# Fitting a helical binder to a greasy groove edged with charge

A binder for this site has to satisfy two kinds of chemistry at once. The target offers a largely helical surface where tryptophan, phenylalanine and leucine side chains invite hydrophobic contact, while acids, histidines and a lysine lie among them and along the edges. Greasy side chains must find the greasy patches, and polar ones must meet partners that suit their charge.

The target is a DUF2935 domain-containing protein from Bacillaceae. The binder is a 90-residue miniprotein that meets it mainly through its helices 3 and 4. No one has made this binder or any variant of it in the laboratory: the structures are models, and every effect on binding is a prediction.

Target sequence: MNKTLEQEALWEMRFWMQILGDHCRFILESLAEKEKAEIDQAKRFMHVFDELLEEARRPPAESWTALIQRGKEAGEQLRAFKLHLLKRLLTEKISFSLPPTFVNHMVNELEEWLRLAGYYAQGKRPPSVHPLHHDLLWLLDAAGHADAIHDRLDHAEKI

Starting binder sequence: MSVIEKAKEAIEKYKRGGGNIEELVEAMEELLDEALEKIKNGRASSDEIIEYFRVLAELFSILDENFGFDRRLFYKFTRQMDKILFYLMR

This is the structural model for those sequences.
Amino acid sequence: MNKTLEQEALWEMRFWMQILGDHCRFILESLAEKEKAEIDQAKRFMHVFDELLEEARRPPAESWTALIQRGKEAGEQLRAFKLHLLKRLLTEKISFSLPPTFVNHMVNELEEWLRLAGYYAQGKRPPSVHPLHHDLLWLLDAAGHADAIHDRLDHAEKI
Amino acid sequence: MSVIEKAKEAIEKYKRGGGNIEELVEAMEELLDEALEKIKNGRASSDEIIEYFRVLAELFSILDENFGFDRRLFYKFTRQMDKILFYLMR
């Protein structure tokens, strides 16, 4: 079954708005309670992406390209927020329980949405990207983390 | 038989030409669900975590080689892996 460009774009938007909403929830759960400004900002982004998800599930009140453009702009703002968090984490100026590698992972996923949205907002089909390639890269990263956990437990057991 | 052992047997059956893709997809879904549950609740041993990721990587490699794509599986896998990584790394 062939999808129209609109159907394809909105299907991608529904997926990515869920992913970005998840990222906002991970950030919110990882900020220490004293980080009030960042907590408030994460909550605002969570609501923005949850609302954009609902709009992508319903007939839009605006053109679908205008809806995609709003999702792109929200994603650009989230990128700035994630890079703000990463900078403060690397300079030890924020109490945040996720490592820099996980923040970078979330930025990489966000960059894929921004790439797709850039094409869709112009009424263009993005170049093909093999979707399982992203997942393979994640498995290799996850395997590296699992090895680190295993190495720590082996060291503790030798005591 | 554990979910890990069932997945390993499904992989070996497939390599012998006796299995099918649906069995591998089912094994991957069961692994993802169990891994998320155990890691989220702090009940996965380091050995189990290593095995989850190794078996998941092998399943993914086979699925990538034989089908470029199952969009619904890709979407479930992506969200489940993000959650697994979050609970593992937090």

Each round changes the working design, which is the best version so far. A change is carried forward only if it is predicted to improve on that version.

## Polar positions on helices 3 and 4

The first round makes the change R54->K in helix 3 of the binder. It is predicted to be harmless, neither helping nor hurting, and the working design stays as it is. Neither the arginine nor the lysine holds a steady contact with the target. Both carry a positive charge, so little is altered. Small shifts appear elsewhere: the binder's S46 now meets the target's H150, and its F74 trades D135 for L132.

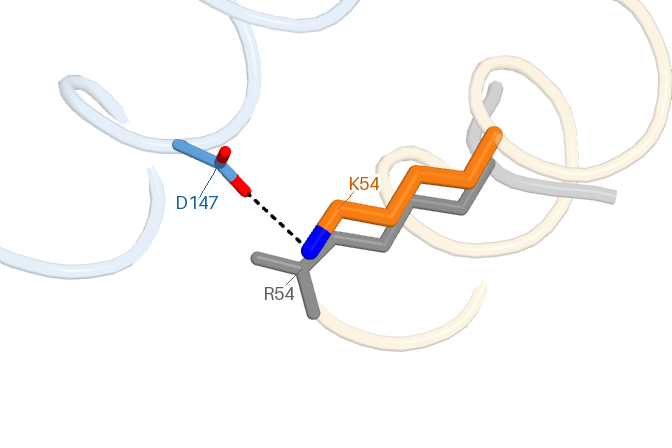
Close-up of R54->K, with the old side chain in gray, the new one in orange and the target's D147 in blue. In every panel, a dashed line is a polar contact in that particular model; only those that persist from model to model count as bonds in the text.

The next change is R79->K, in helix 4. The modelled interaction is about as strong as before, so R79 stays. The arginine hydrogen-bonds to the target's Q18, lies against Q18 and I19, and forms a salt bridge with D22. The lysine keeps the hydrogen bond and the contact with I19, but the salt bridge is no longer seen. Keeping a positive charge near this acidic residue may be enough to limit the cost.

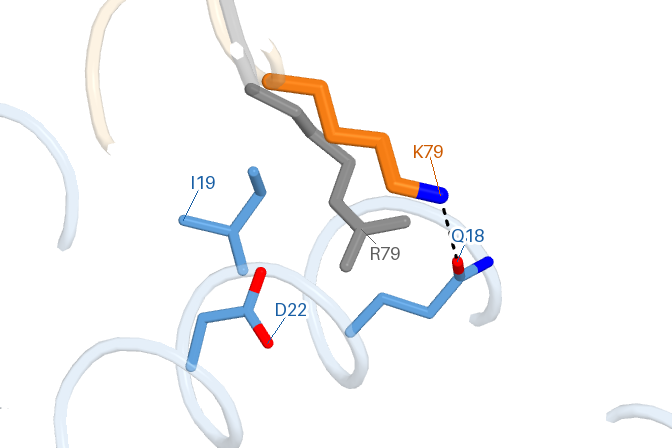
Close-up of R79->K beside the target's Q18, I19 and D22.

Back in helix 3, the change is D64->N. It is predicted to strengthen binding, and N64 enters the working design. The contacts do not show why: aspartate and asparagine both rest against the target's L132, and no other contact is seen to change. The swap removes a negative charge, but nothing in the model ties the gain to that.

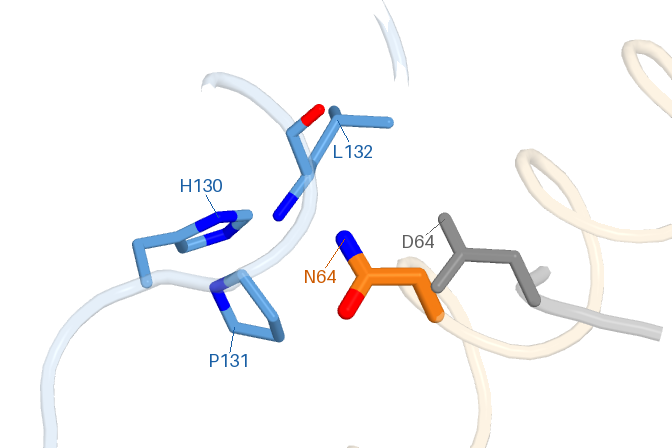
Close-up of D64->N near the target's H130, P131 and L132.

## Around W11 and the turn into helix 4

Position 72 lies near the start of helix 4, and this round changes R72->P. The effect is predicted to be neutral, and R72 remains. The arginine lies against the target's W11 but also sits close to K3, which has the same charge. Proline keeps the contact with W11 and removes the like-charged pair. Meanwhile the binder's F60, T78 and L88 lose contacts with D135, W138 and I149 respectively. Proline often disrupts helices but is better tolerated near their starts, which may be why it does no harm here.

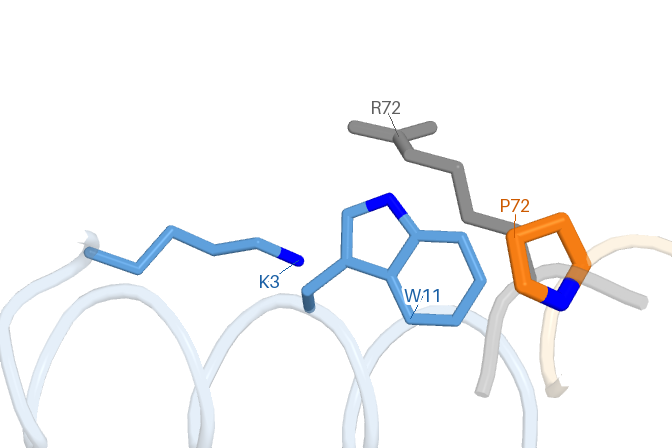
Close-up of R72->P next to the target's K3 and W11.

At the end of helix 3, F69->Q replaces an aromatic side chain with a polar one. Binding is predicted to stay about the same, so F69 is kept. In the working design this phenylalanine makes only a glancing contact with the target's D135, and the glutamine makes a similarly slight one with P131. A side chain that touches so little probably has little to lose.

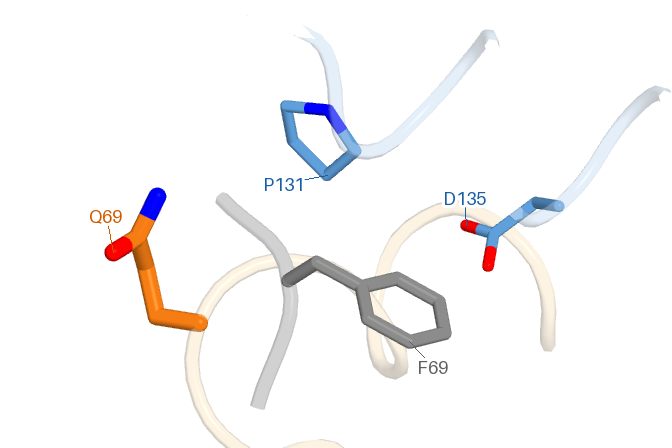
Close-up of F69->Q near the target's P131 and D135.

Position 72 is changed again, this time R72->L. Once more the change is expected neither to help nor to hurt, and the arginine stays. Leucine, like proline, keeps the contact with W11 and ends the closeness of like charges at K3. Since neither replacement brings a gain, relieving that repulsion seems to be worth little.

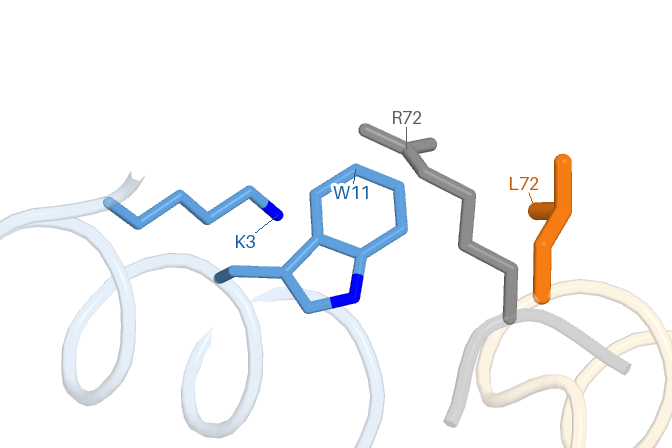
Close-up of R72->L beside the target's K3 and W11.

## The hydrophobic middle and a distant loop

In helix 3, F60->M exchanges one large hydrophobic side chain for another. The complex is predicted to be no more and no less stable, and F60 remains. Phenylalanine touches the target's D135 and L139; methionine keeps only L139. Elsewhere, T78 loses W138 and D82 loses a hydrogen bond to H23. Methionine's size and greasy character probably let it stand in at L139.

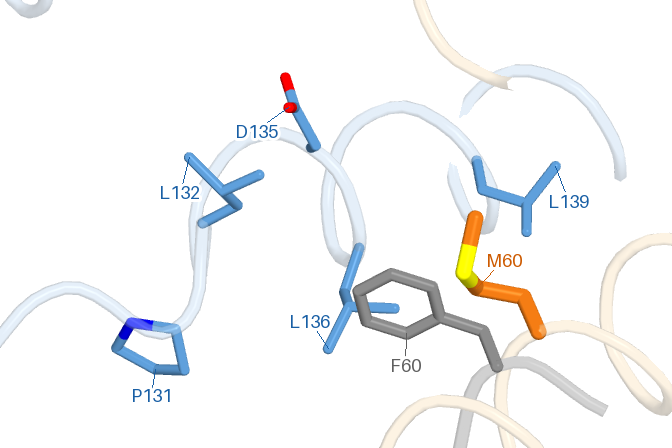
Close-up of F60->M among the target's P131, L132, D135, L136 and L139.

The next change, N20->S, falls in a loop of the binder. It is predicted to make no real difference, and N20 stays. Neither side chain has a steady contact with the target, so a swap between two small polar residues has little to act on.

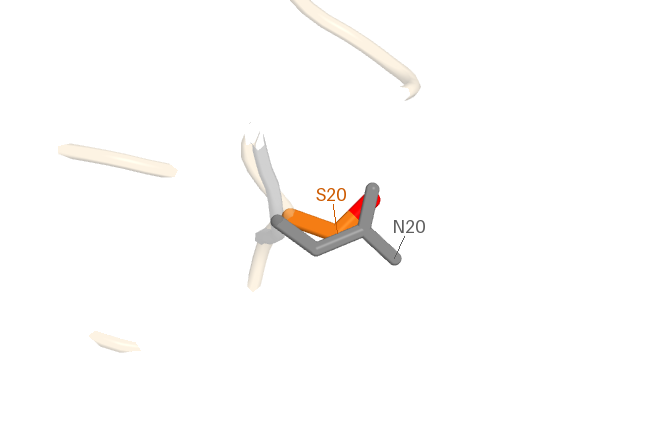
Close-up of N20->S, with the old binder laid onto the new pose and no target residue close enough to be drawn.

In helix 4, T78->L puts a larger, fully hydrophobic side chain in place of a small polar one. It is predicted to stabilize the complex, and L78 joins N64 in the working design. The threonine touches the target's F15 and W138. The leucine keeps F15, gives up W138, and reaches I19, E109 and L136. The whole pose shifts as well: F60 leaves D135 and L139 for L140, F74 gains L136, and Y75 gains a hydrogen bond to W16. A greasy side chain probably suits F15, I19 and L136 better, though its own share cannot be separated from that of the shift.

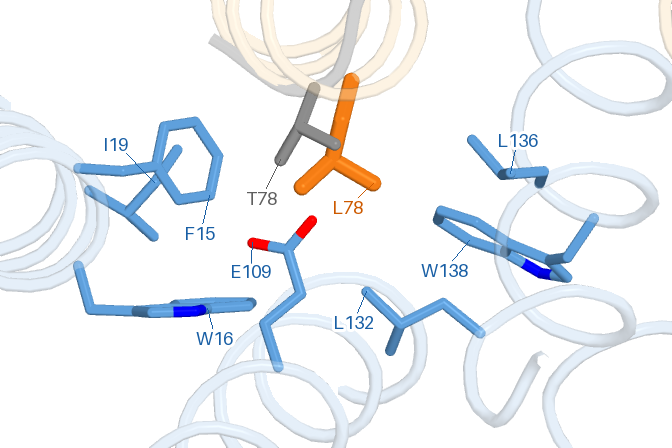
Close-up of T78->L, with the target's F15, W16, I19, E109, L132, L136 and W138.

## The histidines and the edge near P99

Farther along helix 4, the change is D82->S. It is predicted to weaken binding, so D82 is retained. The result is instructive because hydrogen bonds are not lost. The aspartate bonds to the target's H105 while sitting near the like-charged E109; the serine bonds to both, and S46 gains a bond to H150. What disappears is the negative charge beside H105, a residue that can carry a positive one. That may explain the loss, although the contacts alone do not settle it.

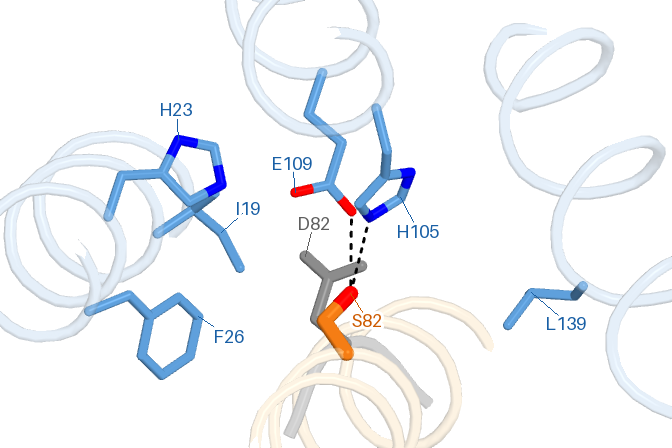
Close-up of D82->S near the target's I19, H23, F26, H105, E109 and L139.

Two changes now arrive together: N64->D in helix 3, which restores the starting residue, and M89->L near the end of helix 4. As a pair they are predicted to be helpful, and both are carried forward. N64 only grazes the target's H133, whereas D64 hydrogen-bonds to it and rests against it. At position 89, leucine keeps the methionine's contacts with P99 and F102. F74 also gains L132, while F60 loses L140. The new bond to H133 may contribute, but neither change has been tried alone here, so the credit stays undivided.

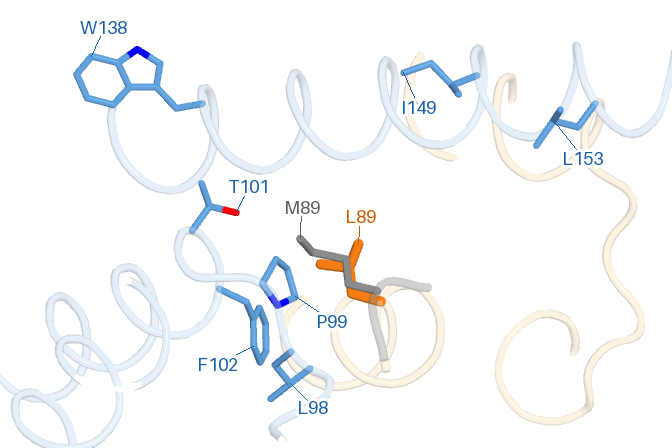
Close-up of M89->L, with the target's L98, P99, T101, F102, W138, I149 and L153.

Position 64 is then changed from acid to grease, D64->L. The change is expected to hurt, and D64 stays. The leucine loses the hydrogen bond to H133 and makes only faint contact with H130 and L136. Nearby, A57 loses L140, and F60 loses H133 and L137. A hydrophobic side chain cannot replace the polar partner H133 had, which probably accounts for part of the loss.

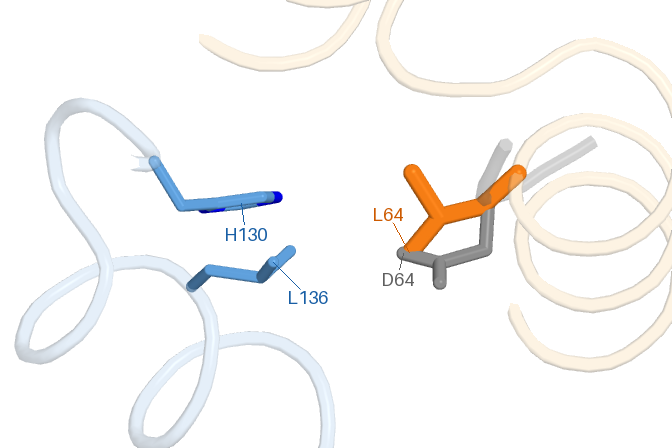
Close-up of D64->L near the target's H130 and L136, with the old binder laid onto the new pose.

## W11 revisited, and positions at the margin

R72->P is now tried on the updated working design. The modelled interaction again gets neither stronger nor weaker, and R72 remains. As before, proline keeps W11 and removes the like charge near K3. The backbone of F67 gains a hydrogen bond to H130, while D64 no longer rests against H133. The change of pose has not made this position any more sensitive to proline.

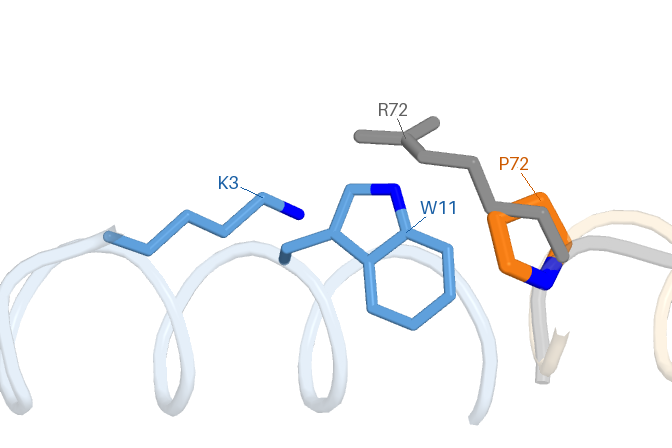
Close-up of R72->P in the updated design, with the target's K3 and W11.

In helix 3, I50->A trims a bulky side chain to a small one. The change is predicted to be harmless, and I50 is kept. The isoleucine has no steady contact with the target in this pose, and the alanine only brushes G144. F60 picks up L140. With no firm contact to lose, the trim probably matters little.

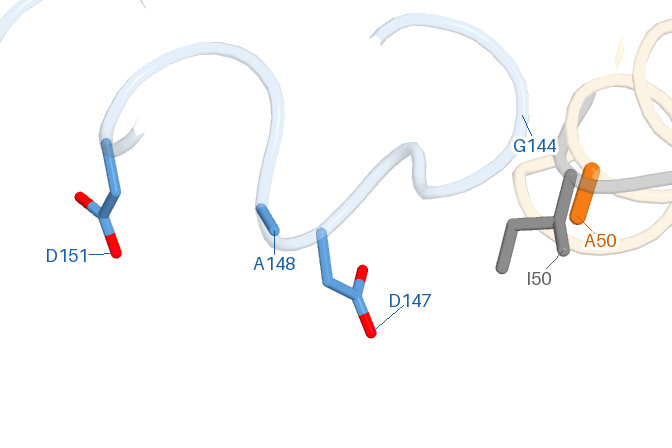
Close-up of I50->A near the target's G144, D147, A148 and D151.

In helix 1, I11->V shortens a hydrophobic side chain slightly. Binding is predicted to be essentially unchanged, and I11 stays. Neither residue has a steady contact with the target. F74 gains H130 and F77 loses L136, but these small exchanges bring no visible benefit.

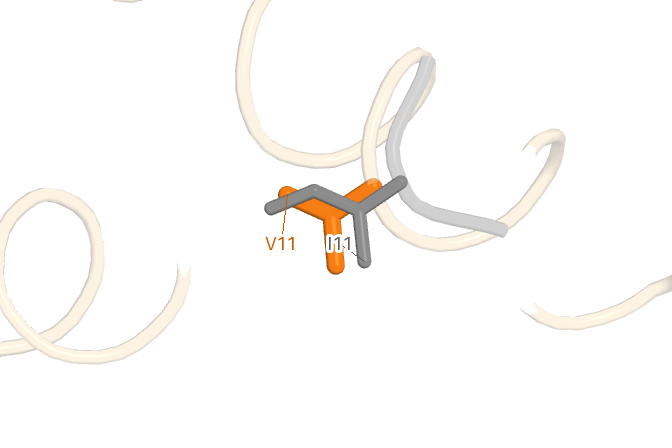
Close-up of I11->V, with no target residue close enough to be drawn.

## The assembled interface

The best design overall is the working design carrying L78 and L89, with D64 back to its starting identity. Compared with the starting binder, it is predicted to stabilize the complex by a large margin, and its modelled interface is a confident one.

Final binder sequence: MSVIEKAKEAIEKYKRGGGNIEELVEAMEELLDEALEKIKNGRASSDEIIEYFRVLAELFSILDENFGFDRRLFYKFLRQMDKILFYLLR

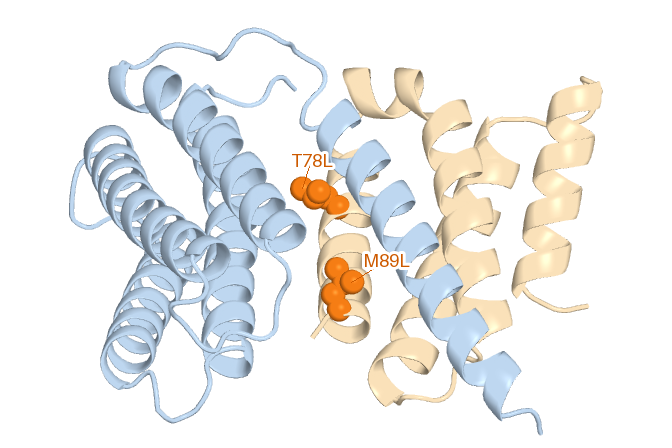
The whole final complex, target in pale blue and binder in pale orange, with the changed side chains L78 and L89 as orange spheres.

## What this target wants from a binder

The predictions favor a hydrophobic core on helices 3 and 4. Position 78 prefers leucine to threonine, facing the target's F15 and L136. Position 60 calls for a large hydrophobic side chain; phenylalanine and methionine did equally well in the earlier pose. Position 89 accepts leucine against P99 and F102, but its advantage over methionine is unproven because it arrived with another change. F86, which sits among F26, E29, L98 and F102, and Y75, which meets W11 and W16, also belong to the modelled interface, though neither was varied.

Around that core, charge and polarity matter. Position 82 favors aspartate beside H105, and serine is predicted to be worse despite its hydrogen bonds. Position 64 should stay polar: asparagine helped in the first pose, aspartate bonds to H133 in the later one, and leucine is predicted to hurt. Position 79 suits a positive charge near Q18 and D22, with arginine and lysine about equal.

Position 72 is forgiving, since arginine, proline and leucine all keep W11 company equally well. Changes at positions with little or no contact, such as 11, 20, 50, 54 and 69, bring no predicted gain. The main things to avoid are removing the acid at 82 and placing grease opposite H133.